Q: A phenylalanine juts from a helix of our target, a Terrabacteria-group protein annotated as a phospholipid:diacylglycerol acyltransferase.

Target: MLAFRKMTSEEFDAYLKGAIGKYVFELVSSGAYNEDDAVNVAHQQFNQLLPRGIGTKDQFLFRVYDCGNRIGMVWYGLRGEEEGFIYDFLIYEPYRGKGYGTRTLELLEKHASQNGIKKIALHVFGHNKKAISLYKKMGYEPYSMHMSKEF

Starting minibinder: SDREEFRDLFGELSKYLNSDEMKSILKMFKEAREENDDEDEVYRIMIAVLLPFLFYYRFSRSKQ

Co-folded model of the target and the binder:
């Protein structure tokens, strides 16, 4: 049975540093920002979302467990009156391809509904076909797309 | 993929790095990409360069 558990302060600090690093890499590798600007933008955006860290109101960061096994993490938060946004959703590699993504997203949606959320949005990179497939299967629909072609 | 592997490696290293160190590694990545048309090879080179540092940081912490 899947369960959400709050991150400890130590777990959150380690998570945050890693998440910022990955985001900085994405900003630089996409060509959107140079490395100086990307680091500043990433820190600014994370500080705006989590001004009180793990204790930030209306931001939900959980470790995900199945029968005592730590299988992943989720981060979602309120964005507007009744809208939620999934900021991060990760199933650890040993547990992928076993239906945990579907089960975790179902639990996230239930938790969000209990907090008065009626709409959940997210951003997914176009190369992440497994995540796109999961979200489509779960009833999510794209309503904007950024596309490019290199000659 | 090599890109995802590098991203994840960089994320793990970022737990031990300050901002200047992160910027230096990203500058190395951009320079390698400018010098090499094979993007997958760039990721493999960067992984090979950085993986020993991750091992070093984790090993050094376990000795304390």
């Amino acid at each position: 049975m899947l369960a959400f558990r709050k991150m400890t302060s130590e777990e959150f600090d380690a998570y945050l540093k890693g998440a910022i690093g990955k985001y900085v890499f994405e900003l630089v590798s996409s060509g959107a920002y140079n490395e100086d600007d990307a680091v500043n933008v990433a820190h600014q955006q994370f500080n705006q979302l989590l001004p009180r860290g793990i204790g930030t109101k209306d931001q939900f960061l959980f470790r995900v467990y199945d029968c005592g096994n730590r299988i992943g993490m989720v981060w979602y938060g309120l964005r507007g009156e009744e809208e939620g946004f999934i900021y991060d959703f990760l199933i650890y590699e040993p547990y992928r391809g076993k239906g945990y993504g579907t089960r975790t997203l179902e639990l996230l949606e239930k938790h969000a509904s209990q907090n008065g959320i009626k709409k959940i949005a997210l951003h997914v990179f176009g190369h992440n076909k497994k995540a796109i497939s999961l979200y489509k299967k779960m009833g999510y629909e794209p309503y904007s797309m950024h596309m490019s072609k290199e000659f | 993929s090599d890109r995802e592997e590098f991203r994840d490696l960089f994320g793990e290293l970022s737990k031990y790095l300050n901002s200047d160190e992160m910027k230096s590694i990203l500058k190395m990545f951009k320079e390698a990409r400018e010098e090499n048309d094979d993007e997958d090879e760039v990721y493999r080179i960067m992984i090979a360069v950085l993986l020993p540092f991750l091992f070093y940081y984790r090993f050094s912490r376990s000795k304390q």

How do they meet?

A: The binder's three helices gather around that ring, the target's Phe25, which binder Arg3, Phe6, Arg7, Phe10, Leu26, Phe29 and Tyr43 all touch. Every structure and binding outcome here is computed, not measured. Each trial mutates the parent sequence, meaning the best binder so far.

Q: Binder Ser19, in helix 2, grazes target Val39 and His43. Ser19Asp: keep or toss?

A: Keep; predicted binding improves. Asp19 rests against Val39 and hydrogen-bonds to His43, probably because its carboxylate reaches farther than serine's hydroxyl. It joins the parent sequence.

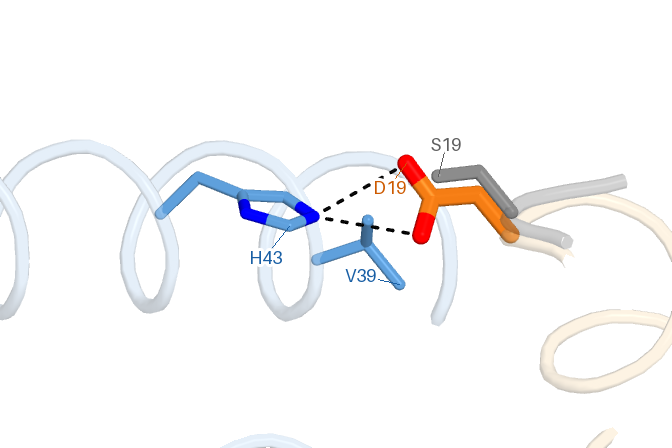
Ser19Asp beside target Val39 and His43, with the old side chain gray, the new one orange and target residues blue. The close-ups each come from a single predicted structure, whose polar contacts are dashed; the description keeps to bonds found in a majority of the models.

Q: Arg58, in helix 3, has no steady target contact. If we introduced Arg58Lys, should we expect improvement?

A: No, expect no meaningful change. Lysine keeps the charge and likewise stays off the target. Arg58 remains.

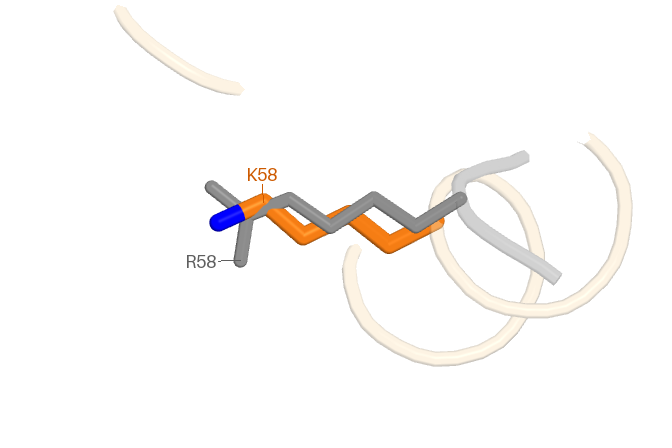
Arg58Lys, with no target residue close enough to draw.

Q: Leu54, in the same helix, is also off the interface. Which direction does affinity move with Leu54Ile?

A: Nowhere; predicted affinity stays put. Isoleucine makes no contact either, though binder Met22 now meets target Gly21. Leu54 stays.

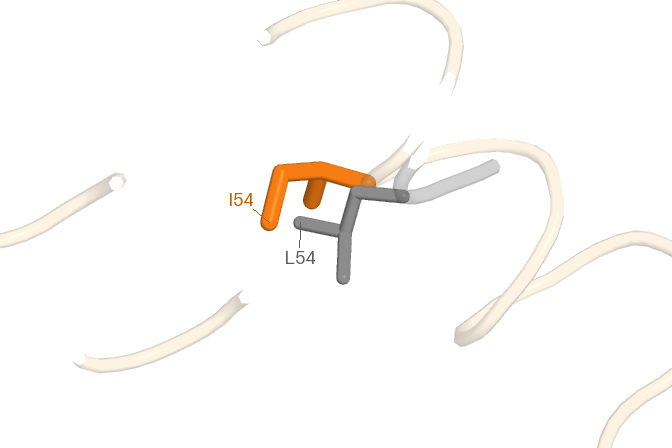
Leu54Ile, with no target residue within drawing range.

Q: Binder Asp8 brushes target Lys22 and Arg96, Phe29 lies against target Phe25 and Ser29, and Leu17 and Ser60 make no steady contact. True or false: Asp8Asn + Leu17Ile + Phe29Tyr + Ser60Lys binds less well than the parent sequence.

A: False; it is predicted to bind better, and all four mutations carry forward. Asn8 hydrogen-bonds to Lys22, Tyr29 keeps the old ring's partners, and the other two stay off the target. Binder Met22 gains contact with target Gly21, while binder Arg33 loses a hydrogen bond to Ser29's backbone. No single mutation can be credited.

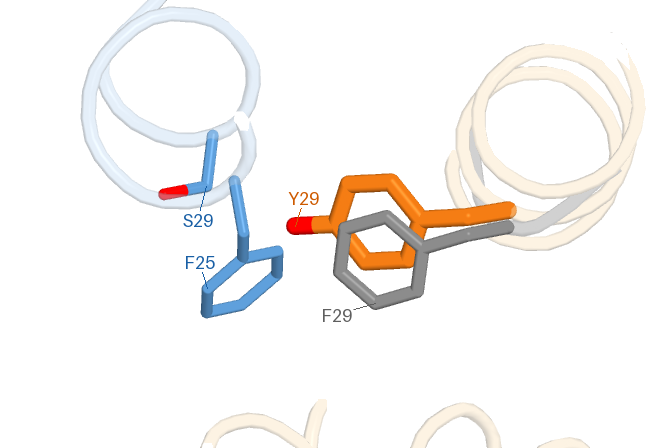
Phe29Tyr beside target Phe25 and Ser29.

Q: Lys15, in helix 1, lies across target Ala14 and Gly18. Would Lys15Ile hurt the binder's grip?

A: Yes, predicted binding weakens sharply, so Lys15 stays. The variant cannot be placed reliably on the target. Those small residues may suit a slender, flexible chain better than a branched one.

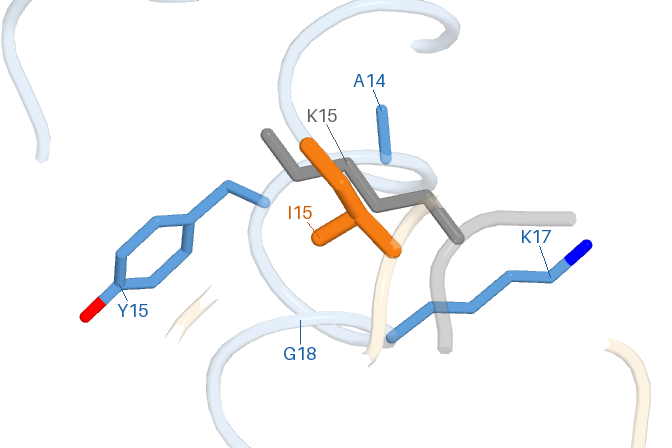
Lys15Ile overlaid on the parent sequence's pose, near target Ala14, Tyr15, Lys17 and Gly18.

Q: Binder Tyr29, in helix 2, covers target Phe25 and Ser29. Tyr29Ser: keep or toss?

A: Toss; predicted binding worsens. Serine loses both contacts, and nearby binder Leu26 and Lys30 lose some packing. It is probably too short to replace a ring against Phe25.

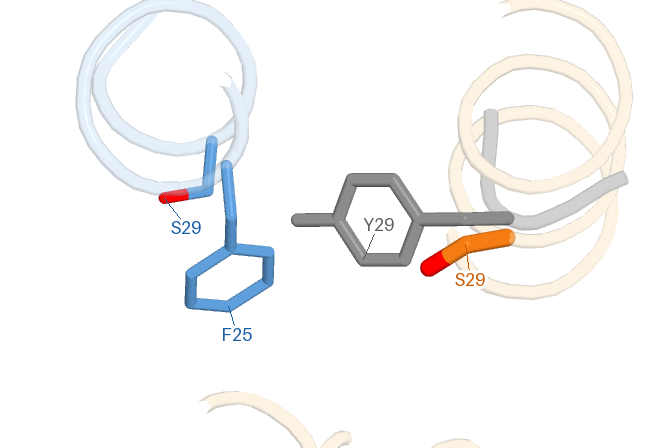
Tyr29Ser near target Phe25 and Ser29.

Q: Binder Arg7 touches target Lys22 and Phe25 and salt-bridges Glu26. Asn8 bonds to Lys22, Lys30 touches target Val28 and pairs with Glu35, and Ser62 is off the interface. Should we expect improvement from Arg7Lys + Asn8Asp + Lys30Arg + Ser62Ala?

A: No, expect about the same binding, so the parent sequence stands. Lys7 and Arg30 preserve the salt bridges, Asp8 forms one with Lys22, and Ala62 touches nothing on the target. Arg30 leaves Val28, which binder Tyr29 picks up. These may be roughly even trades.

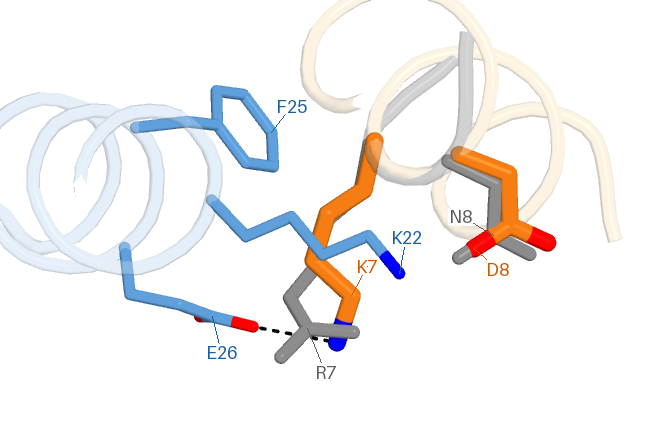
Arg7Lys and Asn8Asp with target Lys22, Phe25 and Glu26.

Q: Binder Arg33, in helix 2, now lacks a steady partner. Which way does affinity move with Arg33Lys?

A: It is predicted to stay level. Lysine only skims target Ser29, and binder Asn8's hydrogen bond disappears at no evident cost. Arg33 remains.

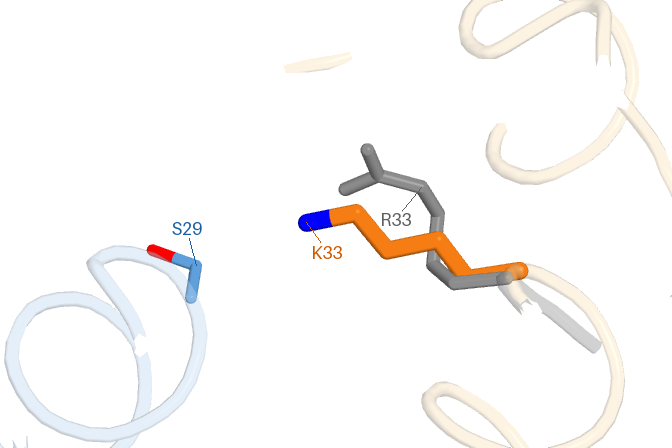
Arg33Lys near target Ser29.

Q: Asn36 sits in a binder loop, clear of the target. True or false: Asn36Phe weakens binding.

A: False; it is predicted to bind just as well. The ring finds no target surface to bury itself against, and is not adopted.

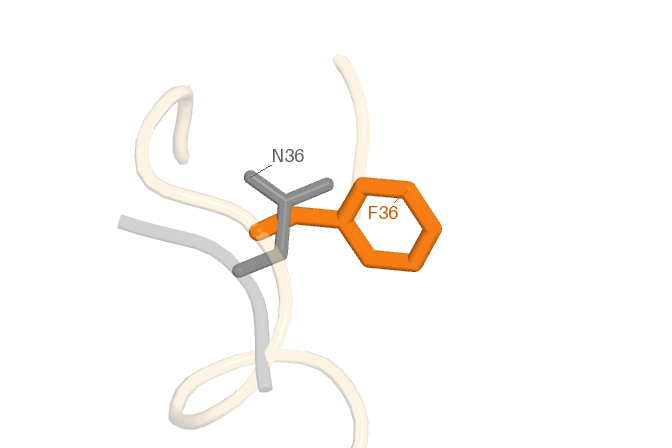
Asn36Phe, with no target residue near enough to show.

Q: Binder Phe6 touches target Phe25, Asp19 meets Val39 and His43, Leu26 contacts Phe25 and Glu35, and Lys27 grazes Glu35. Would Phe6Tyr + Asp19Ala + Leu26Phe + Lys27Tyr hurt the grip?

A: Yes, predicted binding falls steeply, no dependable pose emerges, and the set is dropped. Alanine cannot hydrogen-bond to His43, and larger side chains may crowd Phe25, but the effects cannot be separated.

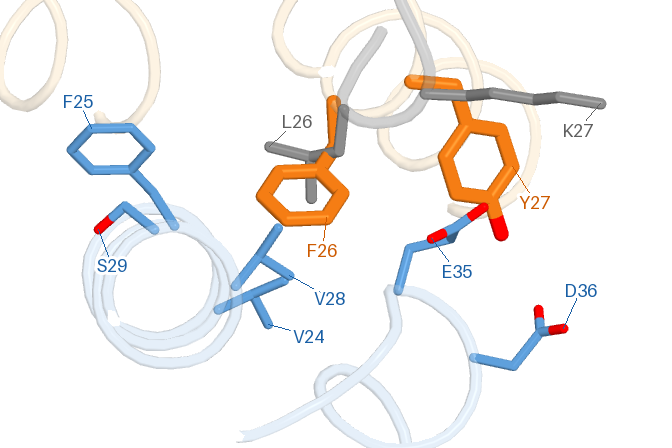
Leu26Phe and Lys27Tyr overlaid on the parent sequence's pose, near target Val24, Phe25, Val28, Ser29, Glu35 and Asp36.

Q: Binder Arg3 touches target Phe25, salt-bridges Glu26 and hydrogen-bonds to Ser29. Gly11 skims target Gly18 and Lys22, Tyr29 covers Phe25 and Ser29, and Lys30 meets Val28 and Glu35. Arg3Ala + Gly11Ser + Tyr29Arg + Lys30Arg: keep or toss?

A: Toss; predicted binding is far worse. Ser11 bonds to Gly18's backbone and Arg30 holds Glu35, but Ala3 loses every contact and Arg29 retains only Phe25. The losses at binder positions 3 and 29 are plausible causes, though neither is isolated.

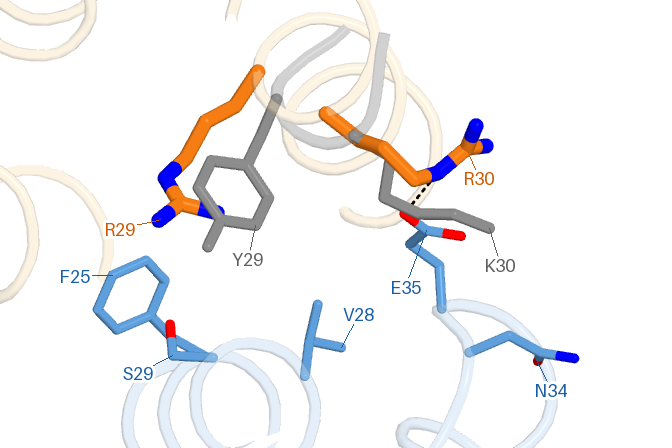
Lys30Arg and Tyr29Arg with target Phe25, Val28, Ser29, Asn34 and Glu35.

Q: Back to binder Lys15, over target Ala14 and Gly18. Should we expect improvement from Lys15Tyr?

A: No, expect a decline; lysine stays. Tyrosine keeps Ala14 but trades Gly18 for target Lys17. Like isoleucine, it may fit this shallow patch poorly, or the lost charge may matter.

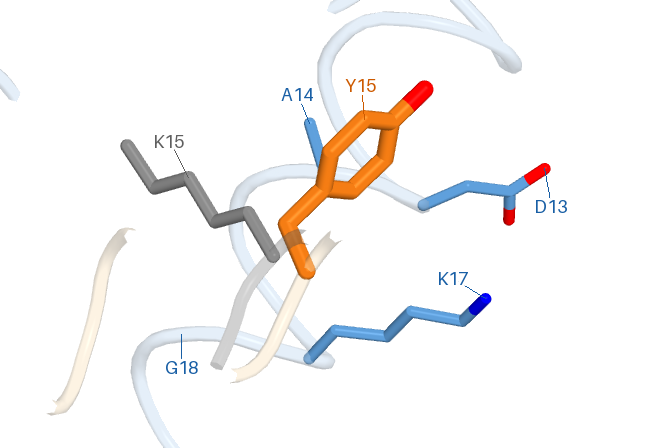
Lys15Tyr near target Asp13, Ala14, Lys17 and Gly18.

Q: Binder Lys30, in helix 2, leans on target Val28 and pairs with Glu35. Where does affinity go with Lys30Arg alone?

A: Essentially nowhere, by prediction, so Lys30 remains. Arginine keeps the salt bridge while binder Tyr29 takes over Val28, suggesting that either positive side chain serves.

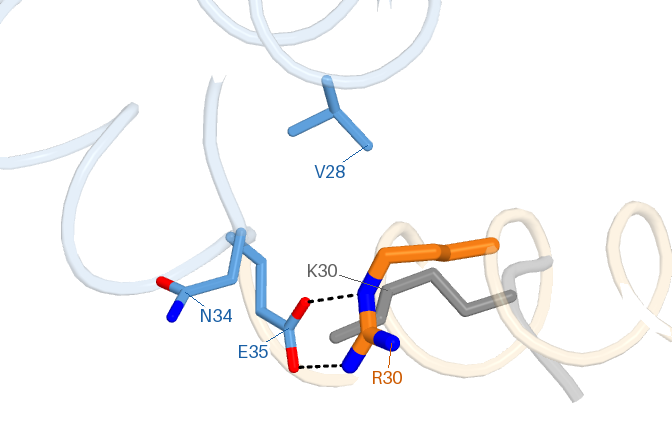
Lys30Arg with target Val28, Asn34 and Glu35.

Q: Take the same lysine and partners. True or false: Lys30Tyr binds less well than the parent sequence.

A: True, predicted binding drops, and it is discarded. Tyrosine touches Val28 and Glu35 and hydrogen-bonds to target Tyr33's backbone, but the salt bridge is gone and binder Leu26 slips off Phe25. Charge probably matters more here than added contact.

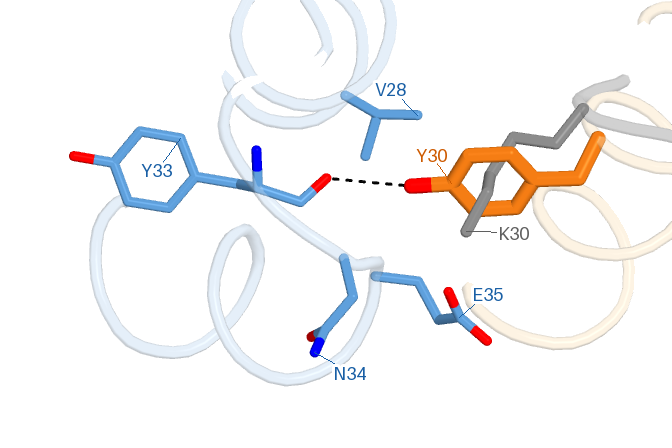
Lys30Tyr with target Val28, Tyr33, Asn34 and Glu35.

Q: In helix 1, Arg3 engages target Phe25, Glu26 and Ser29, Phe6 and Phe10 flank Phe25, with Phe10 also on Gly21, and Lys15 covers Ala14 and Gly18. Would Arg3Trp + Phe6Val + Phe10Ser + Lys15Gln hurt the grip?

A: Yes, predicted binding is much weaker, with no trustworthy placement, so none is kept. Removing two rings and two positive charges probably dismantles this helix's binding face, though individual shares are unknown.

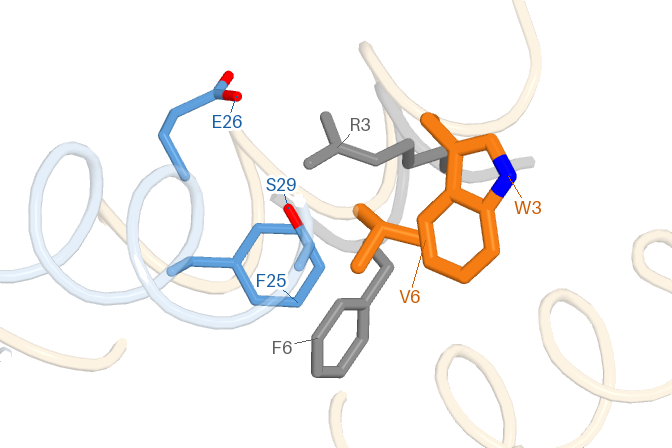
Arg3Trp and Phe6Val near target Phe25, Glu26 and Ser29.

Q: Binder Arg7 touches target Phe25 and pairs with Glu26, but sits near the like-charged Lys22. Arg7Lys alone: keep or toss?

A: Either; predicted binding is unaffected, and Arg7 stays. Lysine keeps the packing and salt bridge, and easing the close approach of like charges brings no evident gain.

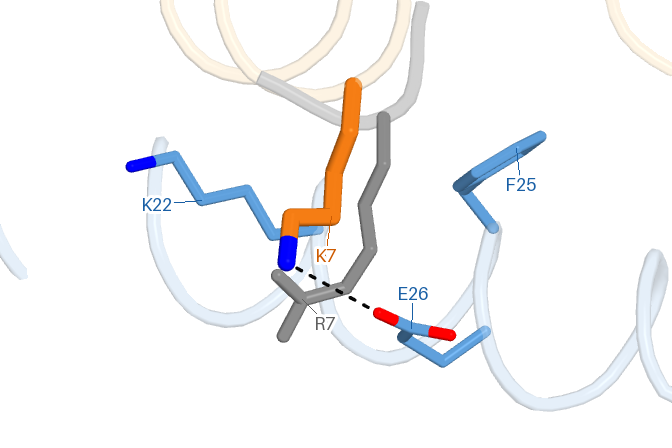
Arg7Lys with target Lys22, Phe25 and Glu26.

Q: Which design is best overall?

A: The one carrying Asp8Asn + Leu17Ile + Ser19Asp + Phe29Tyr + Ser60Lys. It has a confidently modelled interface and is predicted to bind far better than the start.

Final binder: SDREEFRNLFGELSKYINDDEMKSILKMYKEAREENDDEDEVYRIMIAVLLPFLFYYRFKRSKQ

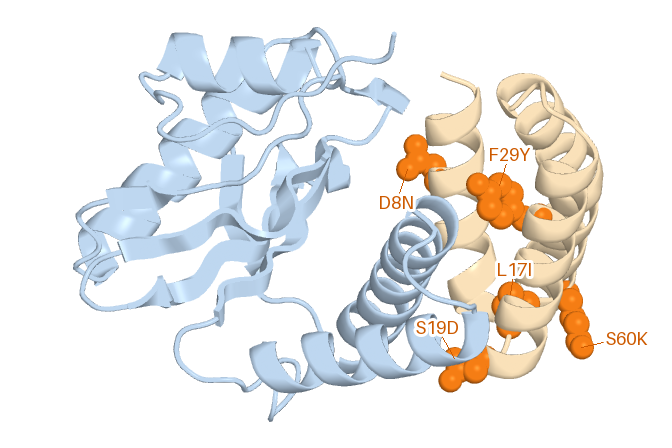
The whole final complex, target pale blue and binder pale orange, with side chains that differ from the start as orange spheres.

Q: What does this target want from a binder?

A: The predictions favor surrounding target Phe25 with binder Phe6, Phe10, Leu26, Tyr43 and an aromatic residue at 29, although only 29 is varied alone. Around that core, they favor positive side chains facing target acids: Arg3 and arginine or lysine at 7 for Glu26, Lys23 for Asp36, and lysine or arginine at 30 for Glu35. They also favor aspartate at binder 19 for target His43, and lysine at 15 over target Ala14 and Gly18.

They disfavor shrinking binder position 29, putting branched or aromatic residues at 15, and trading the charge at 30 for a ring. Single mutations away from the interface offer no predicted gain.